The nanobody covers a patch of a DUF5751 domain-containing protein from Acidianus that runs from the face of a helix, across a loop and an exposed strand, to a neighboring helix. All structures and binding effects here come from computation, so they may be mistaken.

Target: MKLLFVIINNLSNKEHLLEIISKFNGYLFPEIVHIPISAFNWSKNCYSLDKITQLLSVRFNRYPVNYVIAISNLDICENVKNTINDKIVLINEKLEDLSNVYNTIKNLS

Starting nanobody: QVQLQESGGGLVQAGGSLRLSCAASGSSISGAVVGWYRQAPGKQREFVAISYDGATAYAGSVKGRFTISRDNAKNTVYLQMNSLEPEDTAVYYCNVSDDFDSYWGQGTQVTVSA

Computed backbone of the complex, before any changes:
């Protein structure tokens, strides 16, 4: 199983999240991607879940990975902790308990 | 547009130390995700260390022995490698990731003899 980790915006709990990512070293696609908030310049105040997922799907569909794990600090319009759509796993850092992130990713296998 | 040049590799005895450098040009590394990866002969490229916005993380096999750092004024990423083991022998690559783009250096060979 191969995982691409994507960091969206500036994470507030970056040390904890990087430690979680390092625990998946044997599953890592050898690249970790950062997407700045400026990449989402279509939004006013909140960011549509569907639009985020579509951008990630188009951008990363050719990567030879089983999952794209996107950890986001964006203010997502929908009140969701995480979603799985095809190979896109979106984790909402603003709502998700970081103690659960490791288990969420581990359970994908 | 971002160009990366690794240096500092070489031959070293087990227990020794090396410091790798990765000089970036064309764009600032400030705010970017920067990292070191390595590839041993016949193996897949693997994660070694990552630095993002003041935070760091390491592969379990190098934690406590290797230290990633950066000097934003010199636009340079470093990897301090201490207590080297023969299993650390590989080509080491630096990586800079920002704004959907990922850039790689050419790599620098590190060889650790018993």
């Amino acid at each position: 199983m191969k995982l691409l980790f994507v960091i969206i915006n500036n994470l507030s709990n970056k040390e904890h999240l990087l430690e979680i990512i390092s625990k998946f070293n044997g599953y890592l696609f050898p690249e970790i991607v950062h997407i700045p908030i400026s990449a989402f310049n279509w939004s006013k105040n909140c960011y549509s879940l569907d639009k985020i997922t579509q951008l990630l799907s188009v951008r990363f569909n050719r990567y030879p990975v089983n999952y794209v794990i996107a950890i986001s600090n964006l203010d997502i319009c929908e009140n969701v902790k995480n979603t799985i759509n095809d190979k896109i796993v979106l984790i909402n850092e603003k709502l998700e308990d970081l103690s659960n992130v490791y288990n969420t990713i581990k359970n994908l296998s | 547009q971002v160009q990366l040049q690794e240096s500092g590799g070489g031959l070293v005895q087990a227990g020794g130390s090396l410091r790798l450098s990765c000089a970036a040009s064309g764009s600032s590394i400030s705010g970017a995700v920067v990292g070191w990866y390595r590839q041993a002969p016949g193996k897949q490229r693997e994660f070694v260390a990552i630095s993002y916005d003041g935070a760091t993380a390491y592969a379990g096999s190098v934690k406590g022995r290797f230290t990633i750092s950066r000097d934003n004024a010199k636009n340079t990423v470093y990897l301090q490698m201490n207590s080297l083991e023969p299993e650390d022998t590989a080509v080491y690559y630096c990586n800079v990731s920002d704004d959907f783009d990922s850039y790689w250096g050419q790599g620098t060979q590190v060889t650790v003899s018993a």

Numbering runs sequentially along each chain, not by an antibody scheme. At the start, the binder's CDR2 lies against target K14, E15 and L18, its framework covers the loop around target P30, and its CDR3 follows the strand at target H34 toward R59. Each variant is compared with its parent, the best design up to that point.

## Variant 1: I50V and T56H

Together, I50V and T56H in CDR2 are computed to be favorable. The shorter V50 keeps contact with target I32 but gives up L18, while position 56 only grazes L18 with either side chain. Binder Y37 picks up packing against target E31 as binder S102 loses it. Neither replacement can be credited alone, and both pass into the new parent.

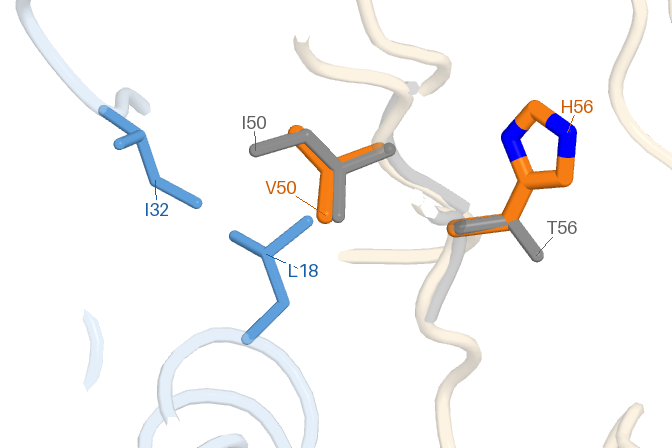
I50V and T56H near target L18 and I32, with old side chains in gray, new ones in orange and target residues in blue. In every panel, a dashed line is a polar contact in that particular model; the discussion ignores those that don't recur across predictions.

## Variant 2: N95G

N95G in CDR3 is computed to be strongly unfavorable, leaving no reliable binding pose. Binder N95 has only marginal contact with target E31, so the contacts do not explain this. Glycine may loosen the base of CDR3.

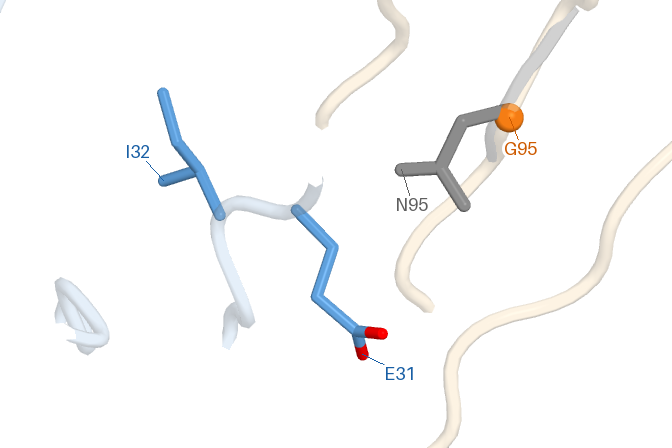
N95G laid onto the parent's pose, with target E31 and I32.

## Variant 3: Y58F

The CDR2 replacement Y58F is computed to be favorable. Either ring only brushes target S22, so the effect may be indirect. Binder V50 now reaches target L18, and binder Y37 trades packing on target E31 for a hydrogen bond to its backbone, although binder F100 loses a backbone bond with target H34. F58 is carried forward.

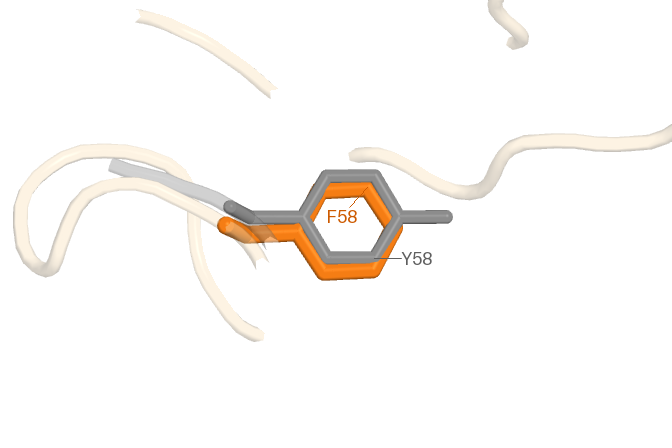
Y58F, with no target residue close enough to be drawn.

## Variant 4: V33A

Trimming CDR1 with V33A is computed to be highly unfavorable, and no dependable pose remains. Binder V33 rests against target I32 and H34. Alanine is probably too short to fill that space against the strand.

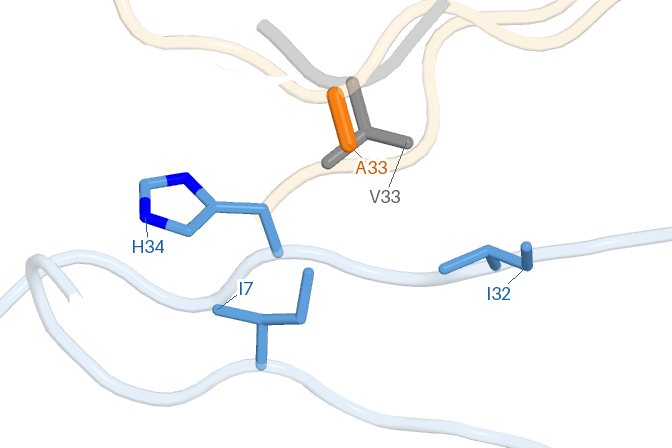
V33A with target I7, I32 and H34.

## Variant 5: F58Y and F100Y

F58Y with F100Y is computed to be very unfavorable, with no convincing pose. Binder F100 in CDR3 sits among target I35, A39, L55, R59 and F60, a largely hydrophobic site where a hydroxyl could be costly to bury. Restoring Y58 merely returns to variant 1, which has a pose, so F100Y is the likely cause of its loss.

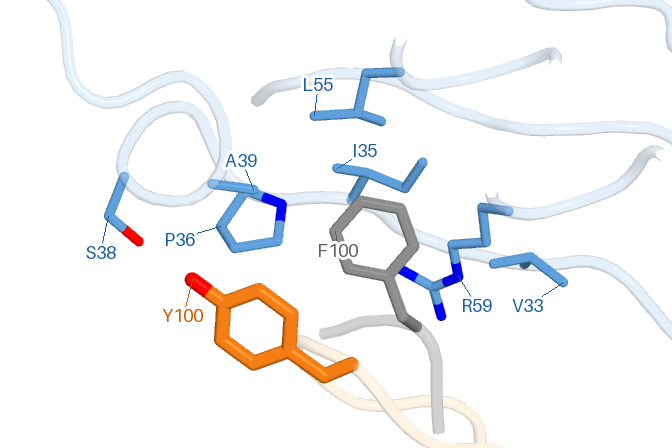
F100Y with target residues including I35, A39, L55 and R59.

## Variant 6: H56I and S102T

The pairing of H56I in CDR2 and S102T in CDR3 is computed to be unfavorable. Binder I56 remains peripheral to target L18, and T102 keeps serine's packing and hydrogen bond with target E31. Binder Y52 and A55 gain contact with L18, but binder D98 loses its hydrogen bond to target H34. That loss may matter, though it cannot be assigned to either replacement.

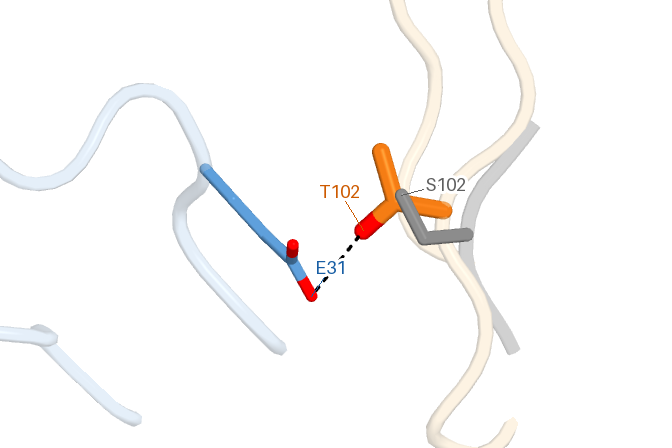
S102T beside target E31.

## Variant 7: Y52R and D101I

Combining Y52R and D101I is computed to be strongly unfavorable, and the complex has no reliable pose. Binder Y52 in CDR2 packs against target I7, K14 and H34 and hydrogen bonds to N10 and the N9 backbone, whereas binder D101 in CDR3 hardly meets target R59. Swapping the ring for a positive charge beside K14 looks the likelier problem, but the two are not separated.

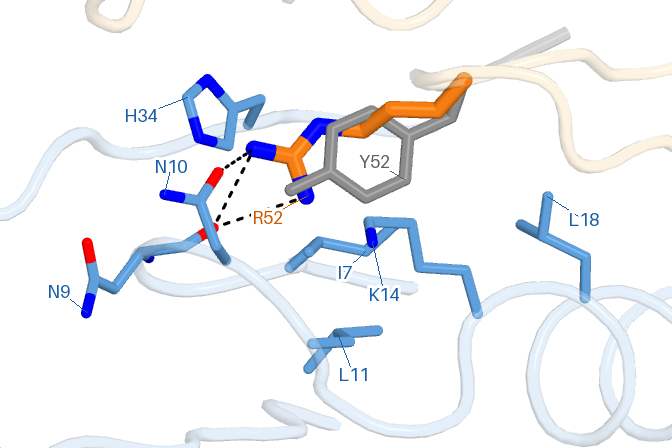
Y52R with target residues including I7, N10, K14 and H34.

## Variant 8: A57S

A57S in CDR2 is computed to be neutral. Serine keeps alanine's contact with target L18 and adds hydrogen bonds to target E19 and S22, while binder Y52 also reaches L18. The new bonds may only replace ones these polar groups make with water. The parent keeps A57.

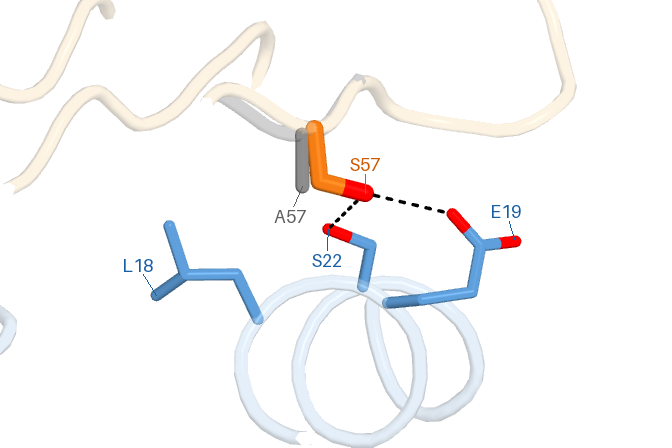
A57S with target L18, E19 and S22.

## Variant 9: F58R and D99G

Made together, F58R and D99G are computed to be unfavorable. Binder position 58 stays at the fringe of target S22. In CDR3, G99 retains the backbone bond with target H34 but loses aspartate's packing on P36, and binder D98 loses its bond to H34. A more flexible loop could be responsible, though R58 may contribute.

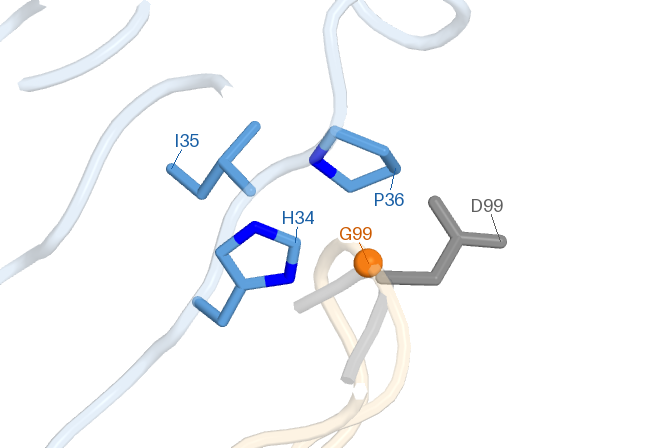
D99G with target H34, I35 and P36.

## Variant 10: D99A

D99A is computed to be strongly favorable. Binder position 99 leaves target H34 and P36, and now packs against I35 while its backbone hydrogen bonds to R59. A small, uncharged side chain plausibly lets CDR3 settle against hydrophobic I35, where aspartate would fit poorly.

The change spreads across the interface. Binder Y37 moves its hydrogen bond from the backbone of target E31 to that of I32 and packs on E31. Binder Y52 gains a bond to the target L11 backbone and leaves H34, and binder F47 leaves target N25. This becomes the parent.

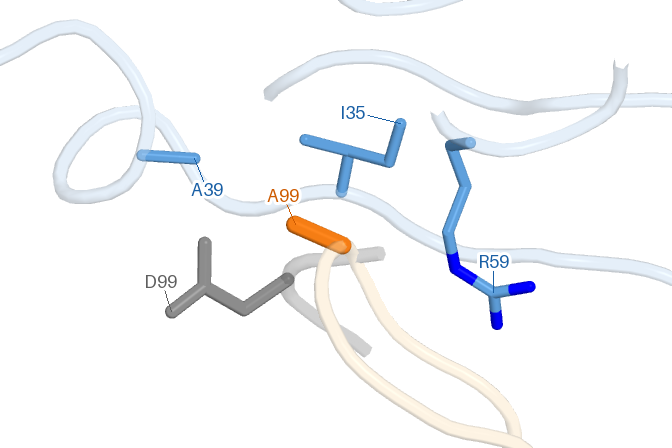
D99A, with the old binder laid onto the new pose, beside target I35, A39 and R59.

## Variant 11: V33I and S97T

V33I plus S97T is computed to be unfavorable. Binder I33 keeps its contacts with target I32 and H34 and extends to I7. In CDR3, T97 still meets the target's V33 and H34 backbone, but loses serine's hydrogen bond and packing with E31. That loss may outweigh the added packing, although neither replacement is tested alone.

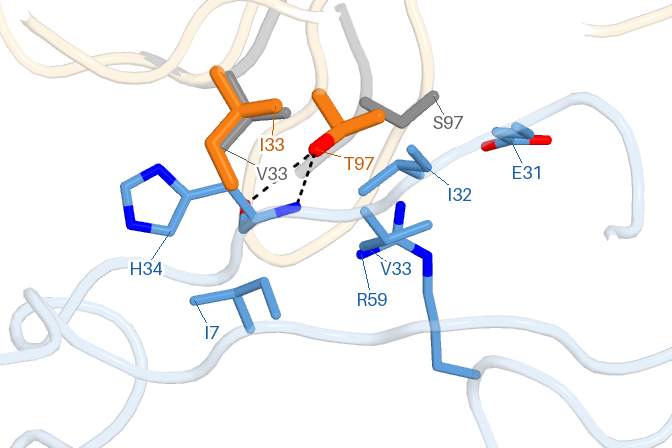
S97T and V33I with target residues including I7, E31, I32 and H34.

## Variant 12: A99P

Introducing A99P is computed to be very unfavorable. Proline keeps the contacts with target I35 and R59 and adds P36, while binder S102 loses its hydrogen bond to R59. The contacts say little about why the penalty is so large. Proline's rigid backbone may strain CDR3.

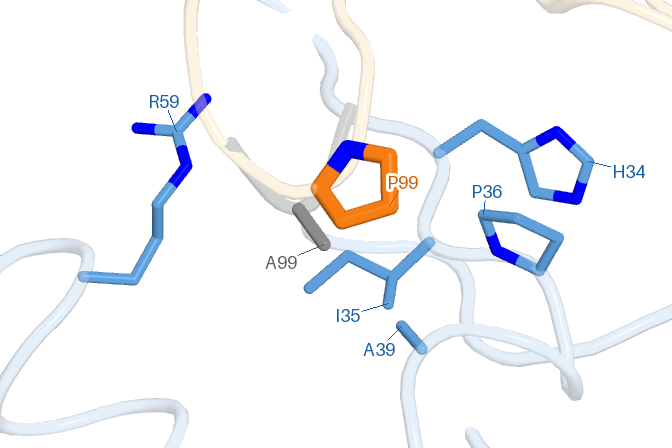
A99P with target residues including I35, P36 and R59.

## Variant 13: N95F and A99W

The combination of N95F and A99W is computed to be highly unfavorable. Binder F95 stays marginal to target E31 and I32, while W99 spreads from target I35 onto P36 and A39. Binder V33 loses target H34, and binder Y37 leaves E31 and shifts its hydrogen bond from the backbone of target I32 to that of F29. Binder F47 regains target N25. Either bulky ring could be displacing the binder.

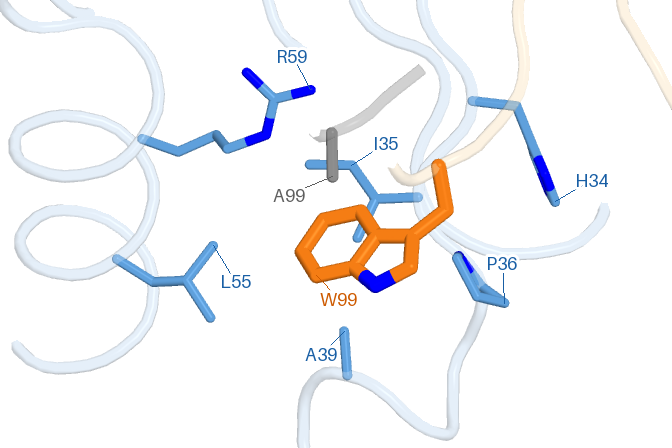
A99W, with the old binder laid onto the new pose, near target I35, P36, A39 and R59.

## Variant 14: A99M

With A99M, the change is computed to be neutral. Methionine keeps alanine's contacts and also packs against target A39, L55 and R59. Binder Y37 gains a bond to the target E31 backbone, but binder S102 loses its bond to R59. There seems to be room for a flexible hydrophobic side chain, without a net benefit, so A99 stays.

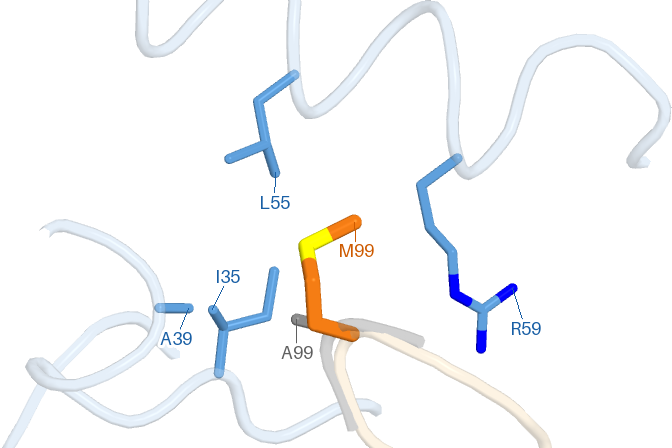
A99M with target I35, A39, L55 and R59.

## Variant 15: A55L

A55L in CDR2 is computed to be neither favorable nor unfavorable. Leucine touches target K14 and E15 just as alanine does, and these charged neighbors probably offer little to a larger hydrophobic group. Binder Y52 gains target L17, while binder V33 and V50 lose target I32 and L18, respectively. The parent is unchanged.

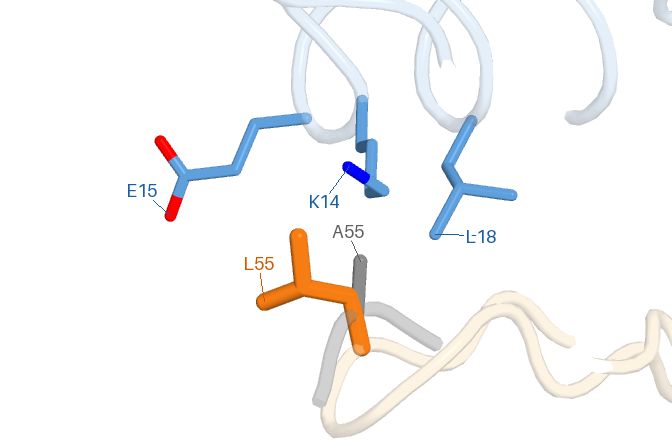
A55L with target K14, E15 and L18.

## Variant 16: Y52P

Y52P is computed to be strongly unfavorable. Proline still touches target K14 and L18 but loses tyrosine's packing on I7 and its hydrogen bond to the L11 backbone. Binder D53 also loses its packing and salt bridge with K14, and binder V33 leaves target I32. Proline likely both removes an anchor and reshapes CDR2.

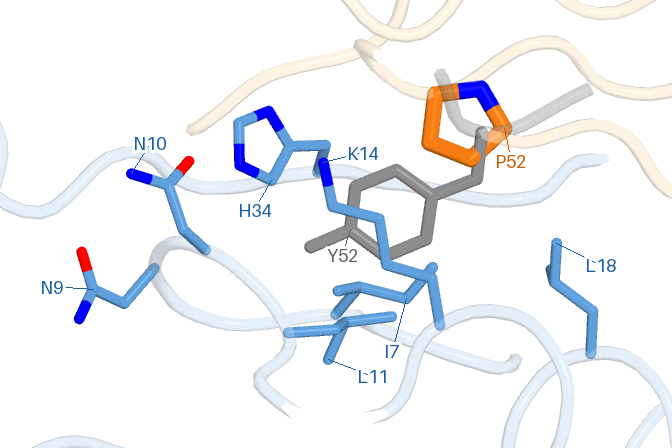
Y52P with target residues including I7, L11, K14 and L18.

## Variant 17: V50S and D101P

V50S alongside D101P is computed to be very unfavorable, with no trustworthy pose. In the parent, binder V50 covers target L18 and I32, and the backbone of binder D101 bonds to target R59. Serine would put a polar group against a hydrophobic patch, and proline could distort CDR3, so either might be responsible.

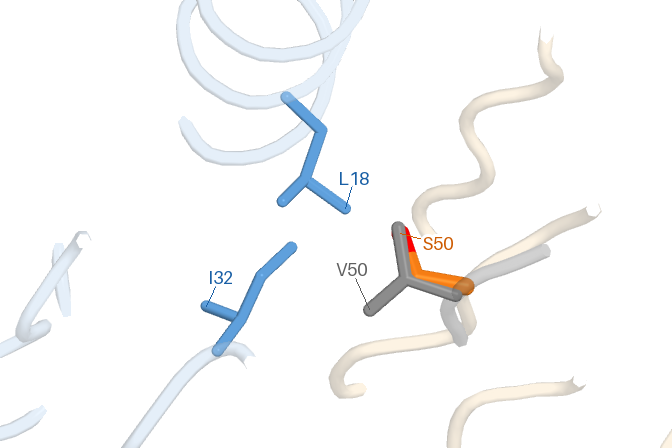
V50S with target L18 and I32.

## Variant 18: Y52F and N95F

Jointly, Y52F and N95F are computed to be highly unfavorable. Binder F52 keeps target I7 and K14 and swaps L18 for H34, but has no hydroxyl to bond with the L11 backbone. Binder F95 now packs on target I32, while binder S97 loses target E31 and binder Y37 again shifts its bond from target I32 to F29. That shift also occurs in variant 13, hinting that N95F causes it, so the missing hydroxyl cannot take all the blame.

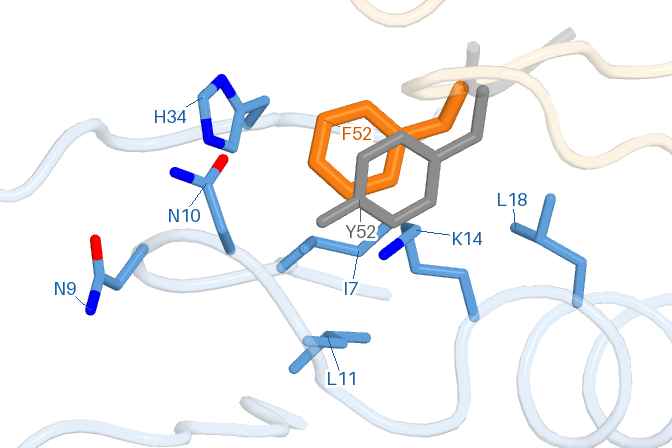
Y52F with target residues including I7, L11, K14 and H34.

## Variant 19: D53E

Lengthening the CDR2 acid with D53E is computed to be neutral. Glutamate keeps both the packing and the salt bridge with target K14, whose flexible side chain can probably accommodate either length. D53 is retained.

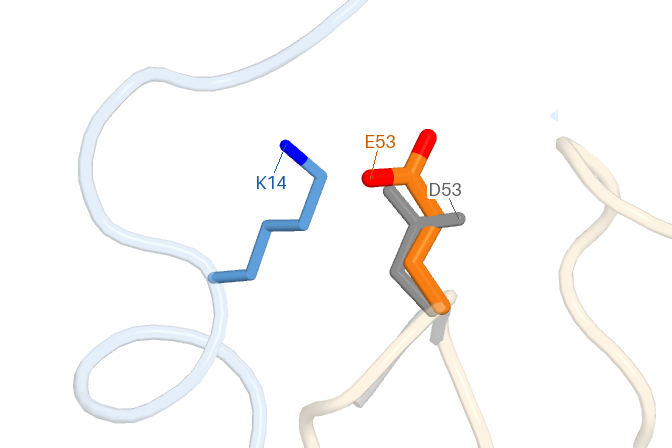
D53E with target K14.

## What this target wants

The best design is variant 10, which carries I50V, T56H, Y58F and D99A. It has a confidently modelled interface and is predicted to bind far better than the starting nanobody.

Final nanobody: QVQLQESGGGLVQAGGSLRLSCAASGSSISGAVVGWYRQAPGKQREFVAVSYDGAHAFAGSVKGRFTISRDNAKNTVYLQMNSLEPEDTAVYYCNVSDAFDSYWGQGTQVTVSA

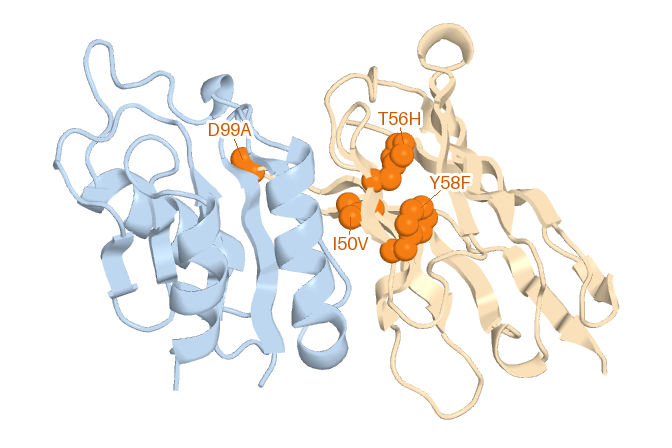
The whole final complex, with the target in pale blue, the binder in pale orange and side chains that differ from the start as orange spheres.

The predictions favor compact hydrophobic side chains at binder positions 33 and 50, with valines covering target I32, H34 and L18. They favor tyrosine at 52, with its ring against target I7 and K14 and its hydroxyl toward the L11 backbone, and an acid of either length at 53 to pair with K14. Binder Y37, R45, F47 and W104 cover the stretch from target L28 to I32, but are never varied.

In CDR3, the predictions favor alanine or methionine at binder position 99 against target I35, with the surrounding backbone able to bond to R59. Serines at binder 97 and 102 supply hydrogen bonds to target E31. N95 and F58 are worth keeping despite little direct contact, as is F100, although it is not among the final design's contacts.

On the binder, the predictions argue against alanine at 33, proline at 52 or 99, aspartate at 99, glycine at 95 and tyrosine at 100. Phenylalanine at 95 is suspect, though only tested in pairs. Extra bulk at 55 and extra hydrogen bonds at 57 bring no predicted gain.